# Substitutions in a nanobody against a cupin domain-containing protein

Target, a cupin domain-containing protein from Pseudomonadota (possibly a single domain of it): MVYQILDKSWRDRNLQWEPYSCDGRKQVEIFWLYDDRANGVGPCAALLRYTPGAFVPTHLHVGTELILVLEGELTNDSGCHSAGTLEICPAGSAHSLSSTQGCVFLVIWEQPVQLLSEPI

Starting nanobody (numbered sequentially, not by an antibody scheme): QVQLVESGGGLVQAGGSLRLSCAASGFTFDILVMAWYRQAPGKEREWVAAIPIIGNETKYADSVKGRFTISRDNAKNTVYLQMNSLKPEDTAVYYCYVLDKNQYWGQGTQVTVSA

Folding the sequences together gives this model.
Amino acid sequence: MVYQILDKSWRDRNLQWEPYSCDGRKQVEIFWLYDDRANGVGPCAALLRYTPGAFVPTHLHVGTELILVLEGELTNDSGCHSAGTLEICPAGSAHSLSSTQGCVFLVIWEQPVQLLSEPI
Amino acid sequence: QVQLVESGGGLVQAGGSLRLSCAASGFTFDILVMAWYRQAPGKEREWVAAIPIIGNETKYADSVKGRFTISRDNAKNTVYLQMNSLKPEDTAVYYCYVLDKNQYWGQGTQVTVSA
Repeated sequence: MVYQILDKSWRDRNLQWEPYSCDGRKQVEIFWLYDDRANGVGPCAALLRYTPGAFVPTHLHVGTELILVLEGELTNDSGCHSAGTLEICPAGSAHSLSSTQGCVFLVIWEQPVQLLSEPI
Repeated sequence: QVQLVESGGGLVQAGGSLRLSCAASGFTFDILVMAWYRQAPGKEREWVAAIPIIGNETKYADSVKGRFTISRDNAKNTVYLQMNSLKPEDTAVYYCYVLDKNQYWGQGTQVTVSA
């Protein structure tokens, strides 16, 4: 499968977004690239779309997480990051995520995350 | 074989204190994080506190900040949860969690806080 993920027109024509609300996510949509998980363990990757005001509560990175911002801005504990920013979240680290104006980013998970936030 | 041995749970009156311990053994990879979670009857499991091995940035759920303290003894691979000013809302099974390359959960220890 070949994806022209840097081309906004290509994304607008080819991606079908689905709601993605697990782990306390608010206003998050997903397009799966691959999902090789078995019994809640293993790698997966996706494109994520945060609509304006999206929020993901603090979570623990069980494996390394790679984030590449493709469009808009993504806020984490170190600031607000625009398109072209690459973040590497090593195993054992934690962060929360938000986007005031909305964004689209590539995410690669070595392992599913673990929630470090109250469910309420 | 990886083992997590939890202790220190029990029955206590509101305003009282308990100290939970979780001794971790049998790990071949470096431990990255130790944490406590809890689950009350009819509720989802929730995070309470976490301590990473590097940076010493302890983290707490808002509901326990100022009352609970997480600590660890690196030589013993043991994590502690000091629980002060306990409330009936703290009643739950408390689970030890350890991350190395894999995730491990303890069997749980019951904490019951009477009014």

All structures and changes in binding were computed, not measured.

## p.Leu99Val

With p.Leu99Val in the binder's CDR3, the predicted verdict was weaker binding. Leu99 had rested against target Leu60 and Val62, whereas the candidate could not be placed reliably on the target. Valine is shorter and branches closer to the backbone, which may have suited that hydrophobic patch less well in this setting.

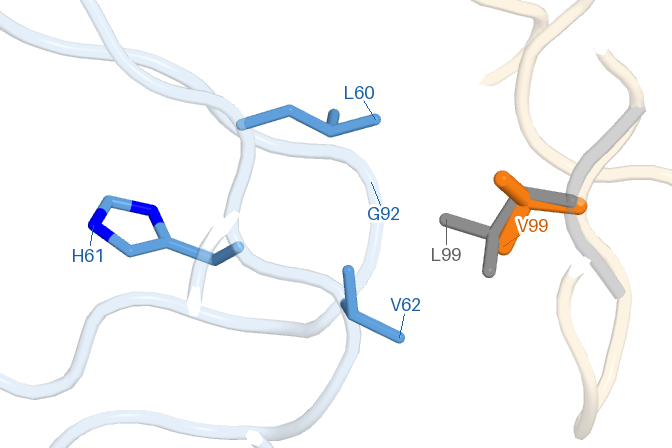
Close-up of p.Leu99Val, overlaid on the earlier pose, near target Leu60, His61, Val62 and Gly92, with old side chains gray, new ones orange and target residues blue. Throughout, dashed lines are the polar contacts of just the one model drawn; the discussion ignores those that don't recur across predictions.

## p.Leu32Gly and p.Val33Ile

The CDR1 substitutions p.Leu32Gly and p.Val33Ile together compromised predicted affinity. Binder Leu32 had covered target Ala91 and Gly92, and binder Val33 had also met Gly92. The candidate had no dependable binding mode. Either removing the leucine side chain or enlarging the valine could have spoiled the fit against these small residues.

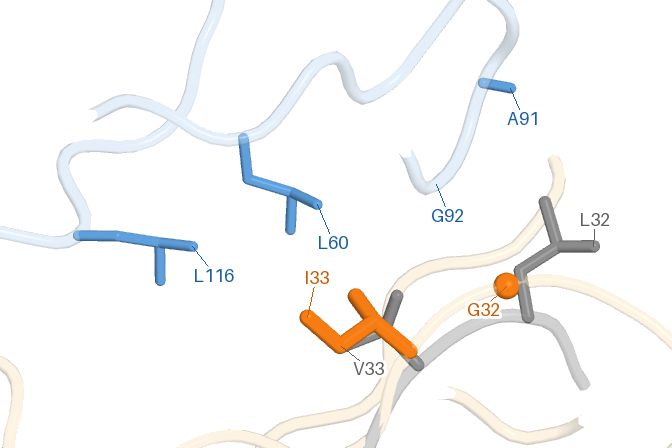
p.Leu32Gly and p.Val33Ile, overlaid on the earlier pose, near target Leu60, Ala91, Gly92 and Leu116.

## p.Val33Asp

Against the target, p.Val33Asp in CDR1 made for a much worse predicted binder. The valine's contact with target Gly92 gave way to an uncertain arrangement. Burying a carboxylate is costly without a compensating partner, and a glycine has no side chain to offer one, which may explain the size of the loss.

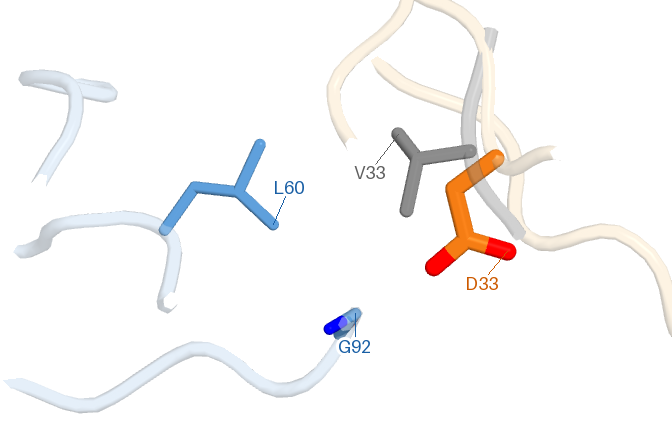
p.Val33Asp, overlaid on the earlier pose, near target Leu60 and Gly92.

## p.Gly55Glu and p.Tyr97Phe

According to the prediction, the candidate carrying p.Gly55Glu in CDR2 and p.Tyr97Phe in CDR3 bound worse than the running best. Binder Gly55 had made no stable contact, while binder Tyr97 had leaned on target Leu60. The pair added a negative charge and removed a hydroxyl, but without a reliable model of the complex, neither could be singled out.

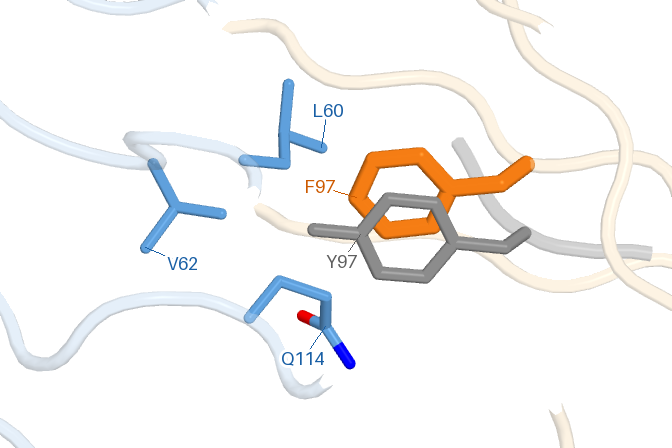
p.Tyr97Phe near target Leu60, Val62 and Gln114.

## p.Ala50Met

For p.Ala50Met in CDR2, the computed verdict was essentially steady binding. Binder Ala50 had only grazed target Leu116, and the longer, flexible methionine settled against it. However, binder Tyr37 lost its packing with target Gln114 and its hydrogen bond to the backbone of target Leu115, and binder Trp47 left target Ser117. Gain and losses apparently cancelled, and the substitution was not kept.

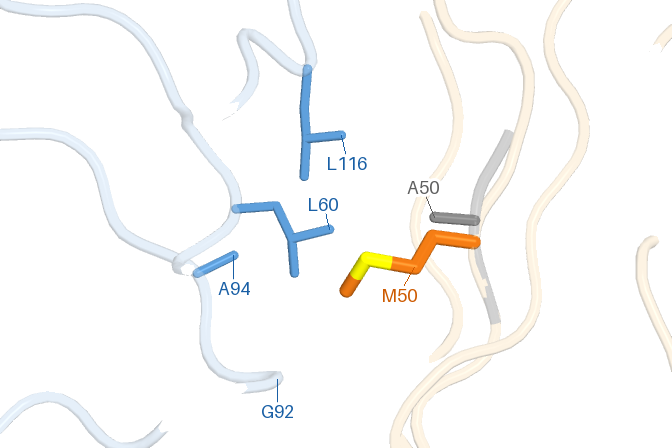
p.Ala50Met near target Leu60, Gly92, Ala94 and Leu116.

## p.Asp100Asn and p.Lys101Gly

The CDR3 substitutions p.Asp100Asn and p.Lys101Gly jointly lowered predicted affinity. Neither original residue had engaged the target consistently, and the candidate's placement was uncertain, so contacts did not explain the result. Removing both charges while adding a flexible glycine may have altered the loop's shape.

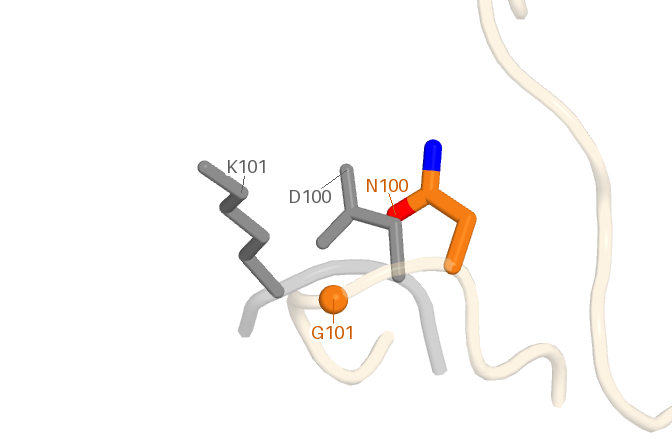
p.Asp100Asn and p.Lys101Gly, with no target residue near enough to draw.

## p.Tyr97Phe and p.Leu99Val

Combining p.Tyr97Phe and p.Leu99Val in CDR3 made for a worse predicted binder. Both original side chains had touched target Leu60, with binder Leu99 also reaching target Val62, and no trustworthy complex emerged once they were replaced. Because p.Leu99Val had already been unfavorable alone, the result said little about the phenylalanine.

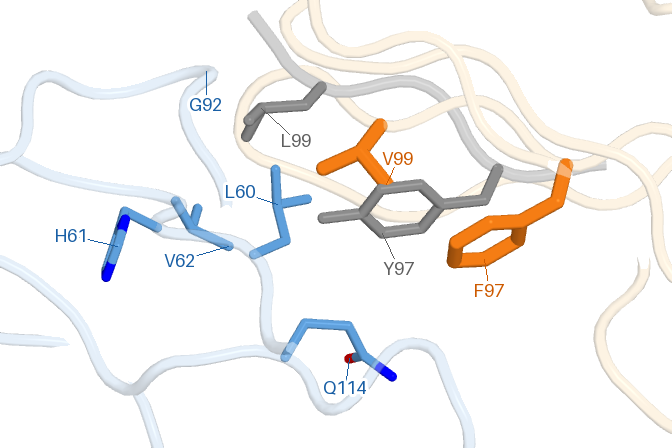
p.Tyr97Phe and p.Leu99Val near target Leu60, His61, Val62, Gly92 and Gln114.

## p.Leu32Tyr

The p.Leu32Tyr candidate, altered in CDR1, was predicted to bind far worse than the running best. The leucine had lain against target Ala91 and Gly92, but the tyrosine version found no convincing orientation. A large, rigid ring with a polar tip may fit poorly where the binder comes so close to the target's backbone.

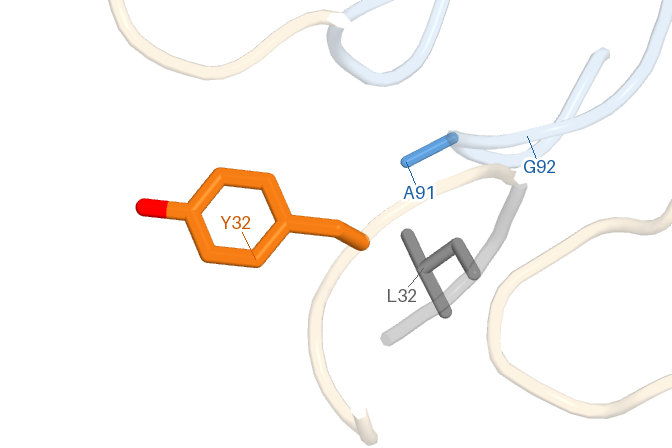
p.Leu32Tyr near target Ala91 and Gly92.

## p.Val33Ala

With p.Val33Ala in CDR1, the modelled verdict was weaker binding. Binder Val33 had sat against target Gly92, and the alanine candidate could not be positioned with confidence. Trimming the branched side chain to a methyl group probably left a gap, although the predicted penalty was smaller than for a charged aspartate.

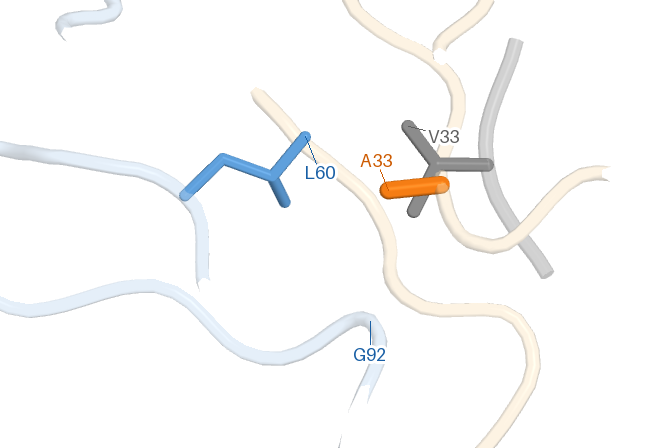
p.Val33Ala near target Leu60 and Gly92.

## p.Ala50Lys

The CDR2 substitution p.Ala50Lys severely compromised predicted affinity. The alanine had been in faint contact with target Leu116, while lysine left the binding mode unresolved. Since the similarly long methionine had been tolerated, a positive charge beside the target's leucine was a likelier cause than size.

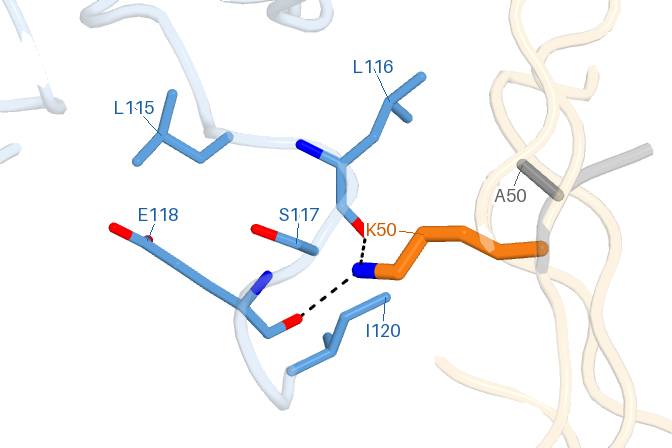
p.Ala50Lys near target Leu115, Leu116, Ser117, Glu118 and Ile120.

## p.Pro52Leu

Against the target, p.Pro52Leu in CDR2 made for a better predicted binder. The proline had formed no lasting contact, whereas the leucine brushed target Leu60, Gly92, Ala94 and Leu116. Binder Leu99 meanwhile lost target Leu60 but kept Val62. The new contacts were light, so the gain may have come from loosely filling a nonpolar space, from releasing proline's backbone constraint, or both. This candidate became the running best.

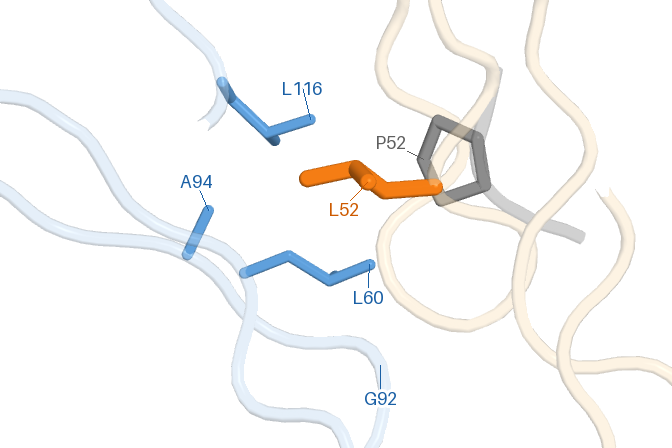
p.Pro52Leu near target Leu60, Gly92, Ala94 and Leu116.

## p.Ala50Gly

According to the prediction, the p.Ala50Gly candidate bound far worse than the new running best. Binder Ala50 had made only marginal contact with target Leu116, too little to explain why the glycine version lacked a credible complex. Glycine may have loosened the start of CDR2, which now carried Leu52.

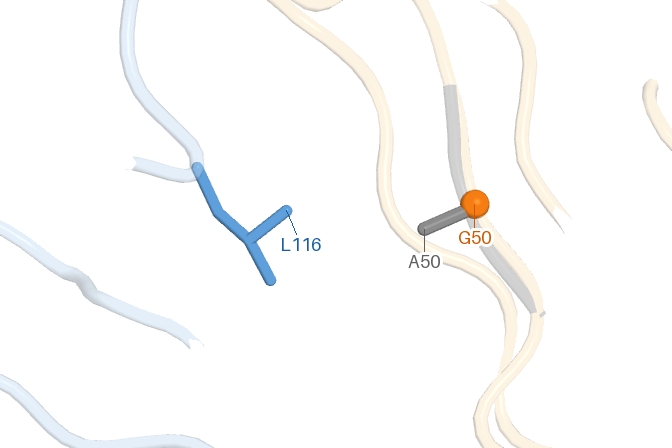
p.Ala50Gly, overlaid on the earlier pose, near target Leu116.

## p.Lys101Gly

For p.Lys101Gly alone in CDR3, the predicted verdict was about unchanged binding. Neither lysine nor glycine held a steady contact with the target, although binder Lys59 newly met target Thr58. The lysine side chain thus appeared dispensable in this background. The running best stayed as it was.

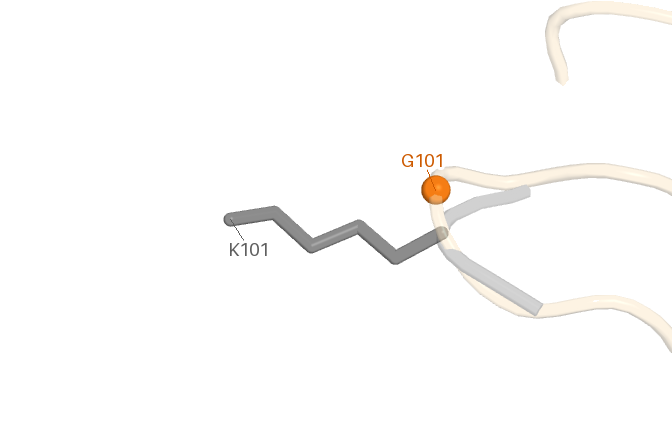
p.Lys101Gly, with no target residue near enough to draw.

## p.Leu99Ile

The CDR3 substitution p.Leu99Ile sharply reduced predicted affinity. Binder Leu99 had been resting on target Val62, and the isoleucine candidate yielded no reliable structure of the complex. The two residues are equal in size and similarly hydrophobic, which suggested that this position was sensitive to exact shape.

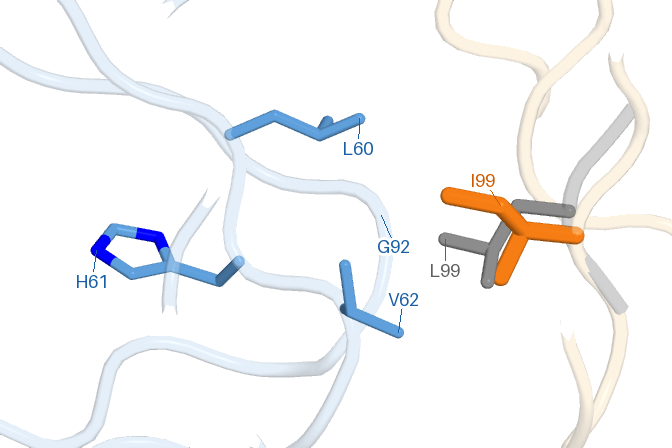
p.Leu99Ile near target Leu60, His61, Val62 and Gly92.

## p.Val33Thr

In CDR1, p.Val33Thr made for a binder predicted to be roughly unchanged. In the running best, binder Val33 touched target Leu60 and Gly92, and threonine kept only Leu60. Elsewhere, binder Leu32 picked up target Gly92, binder Leu99 regained target Leu60, and binder Lys59 met target Thr58. Threonine is shaped much like valine and is uncharged, which may explain why it was tolerated where alanine and aspartate had not been. It was not carried forward.

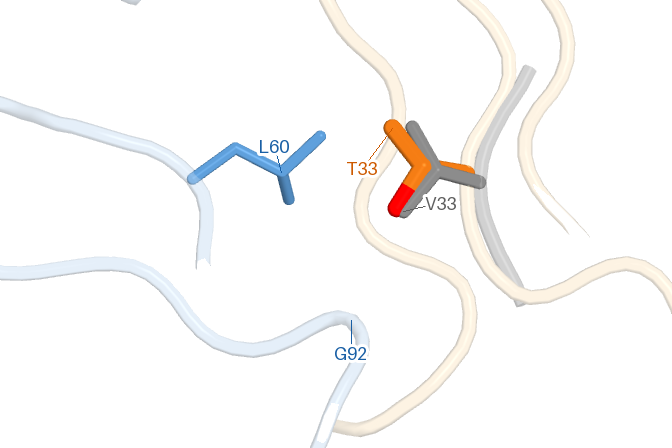
p.Val33Thr near target Leu60 and Gly92.

## p.Leu99Trp

The p.Leu99Trp candidate was computed to bind far worse than the running best. The contact between this CDR3 leucine and target Val62 was replaced by an ill-defined binding mode. The indole ring was probably too bulky for the available space, again suggesting that hydrophobicity alone was insufficient here.

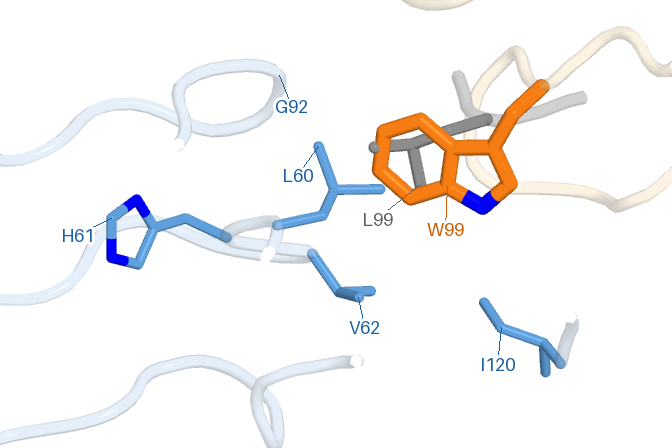
p.Leu99Trp near target Leu60, His61, Val62, Gly92 and Ile120.

## p.Leu99Val and p.Lys101Gly

With p.Leu99Val and p.Lys101Gly together in CDR3, the predicted verdict was improved binding. Binder Val99 preserved the leucine's contact with target Val62. Binder Gly101 lightly touched target Val62 and Gln111, where the lysine had made no stable contact, and binder Trp105 came to rest on target Gln114.

The glycine alone had been neutral in this background, while the valine alone had been unfavorable before p.Pro52Leu. Valine therefore seemed to depend on its surroundings: binder Leu52 may have made a long side chain unnecessary near target Leu60, or the glycine may have let the loop adjust. Both substitutions entered the running best.

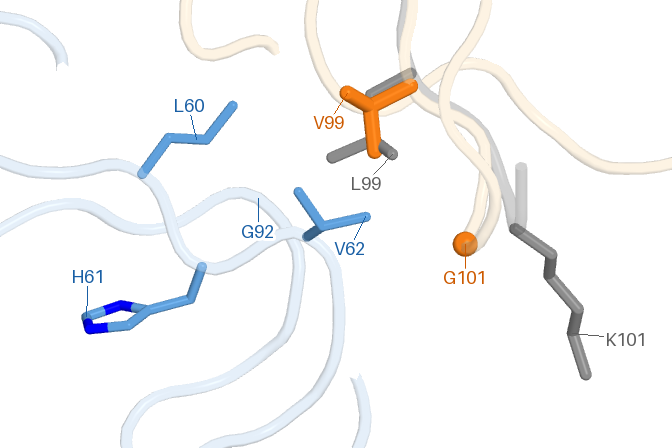
p.Leu99Val and p.Lys101Gly near target Leu60, His61, Val62 and Gly92.

## p.Gly55Glu

The CDR2 substitution p.Gly55Glu boosted predicted affinity and was retained. Where glycine had offered no consistent contact, glutamate lay against target Ser93. Its length and polar end plausibly suited this small polar residue and the neighboring backbone. The earlier loss with this substitution may have reflected the accompanying p.Tyr97Phe or the different background.

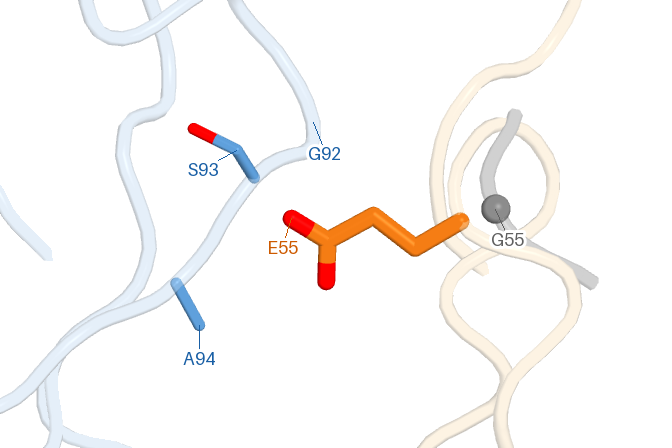
p.Gly55Glu near target Gly92, Ser93 and Ala94.

## p.Gln103Pro

Against the target, p.Gln103Pro in CDR3 made for a better predicted binder and was kept. The glutamine had touched target Val62, and proline's nonpolar ring lay against both Val62 and Val41. The backbone of binder Gly101 and binder Asn102 each gained hydrogen bonding to target Gln111, as did binder Tyr37 to target Gln114, while binder Tyr97 lost target Leu60. Proline may have both matched the valines and held the loop in a shape suited to these bonds.

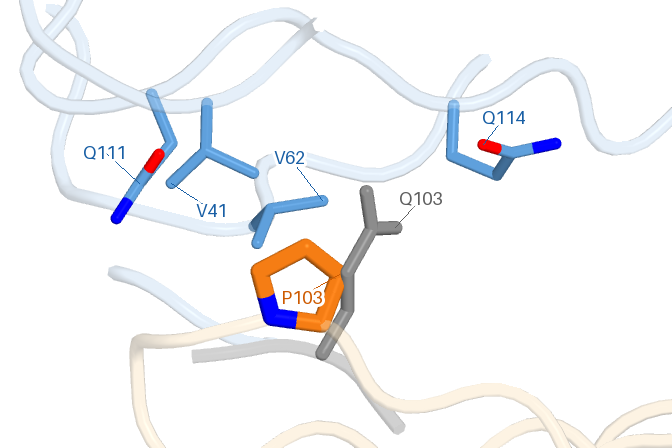
p.Gln103Pro near target Val41, Val62, Gln111 and Gln114.

## The final design and the target's preferences

The best design overall carried p.Pro52Leu, p.Gly55Glu, p.Leu99Val, p.Lys101Gly and p.Gln103Pro. It was predicted to bind far better than the starting nanobody, through a confidently modelled interface.

Final sequence: QVQLVESGGGLVQAGGSLRLSCAASGFTFDILVMAWYRQAPGKEREWVAAILIIENETKYADSVKGRFTISRDNAKNTVYLQMNSLKPEDTAVYYCYVVDGNPYWGQGTQVTVSA

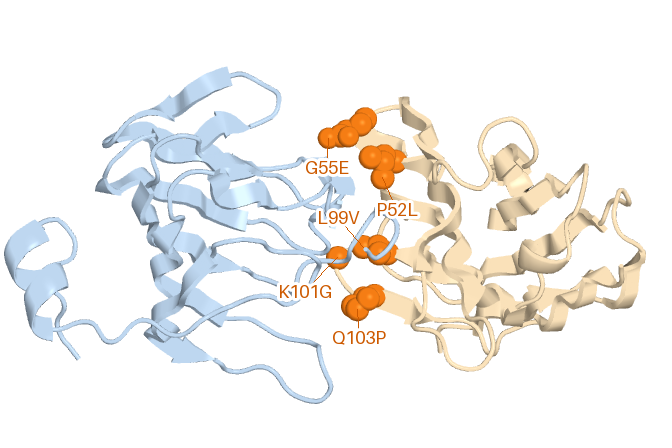
The final complex, with the target pale blue, the binder pale orange and side chains that differ from the start as orange spheres.

The predictions favored closely fitting nonpolar side chains around target Val41, Leu60, Val62, Ala91 and Gly92. On the binder, these were leucine at 32 and 52, valine at 33 (with threonine tolerated), and proline at 103. Position 99 favored leucine at first, and valine once Leu52 and Gly101 were present. Position 50, beside target Leu116, accepted alanine or methionine.

Polar contacts complemented this patch. Binder Glu55 lay on target Ser93 and hydrogen-bonded to the backbone of target Ala94, while binder Gly101 and Asn102 engaged target Gln111.

The framework held the target's C-terminal segment. Binder Tyr37 and Trp105, joined by Tyr97 of CDR3, met target Gln114, and Tyr37 also bonded to the backbone of target Leu115. Binder Trp47 covered target Leu116 and Ser117, and binder residues Ala61 to Ser63 held target Glu118. These framework positions were never varied, so their preferences remained untested, as did any cost of having the acidic binder Glu46 and Asp62 near target Glu118.

The predictions most strongly disfavored charge in the nonpolar region (aspartate at binder position 33, lysine at 50), large rings in place of leucine (tyrosine at 32, tryptophan at 99), isoleucine at 99 and glycine at 50. Alanine at 33 and both pairs containing phenylalanine at 97 were also predicted to weaken binding.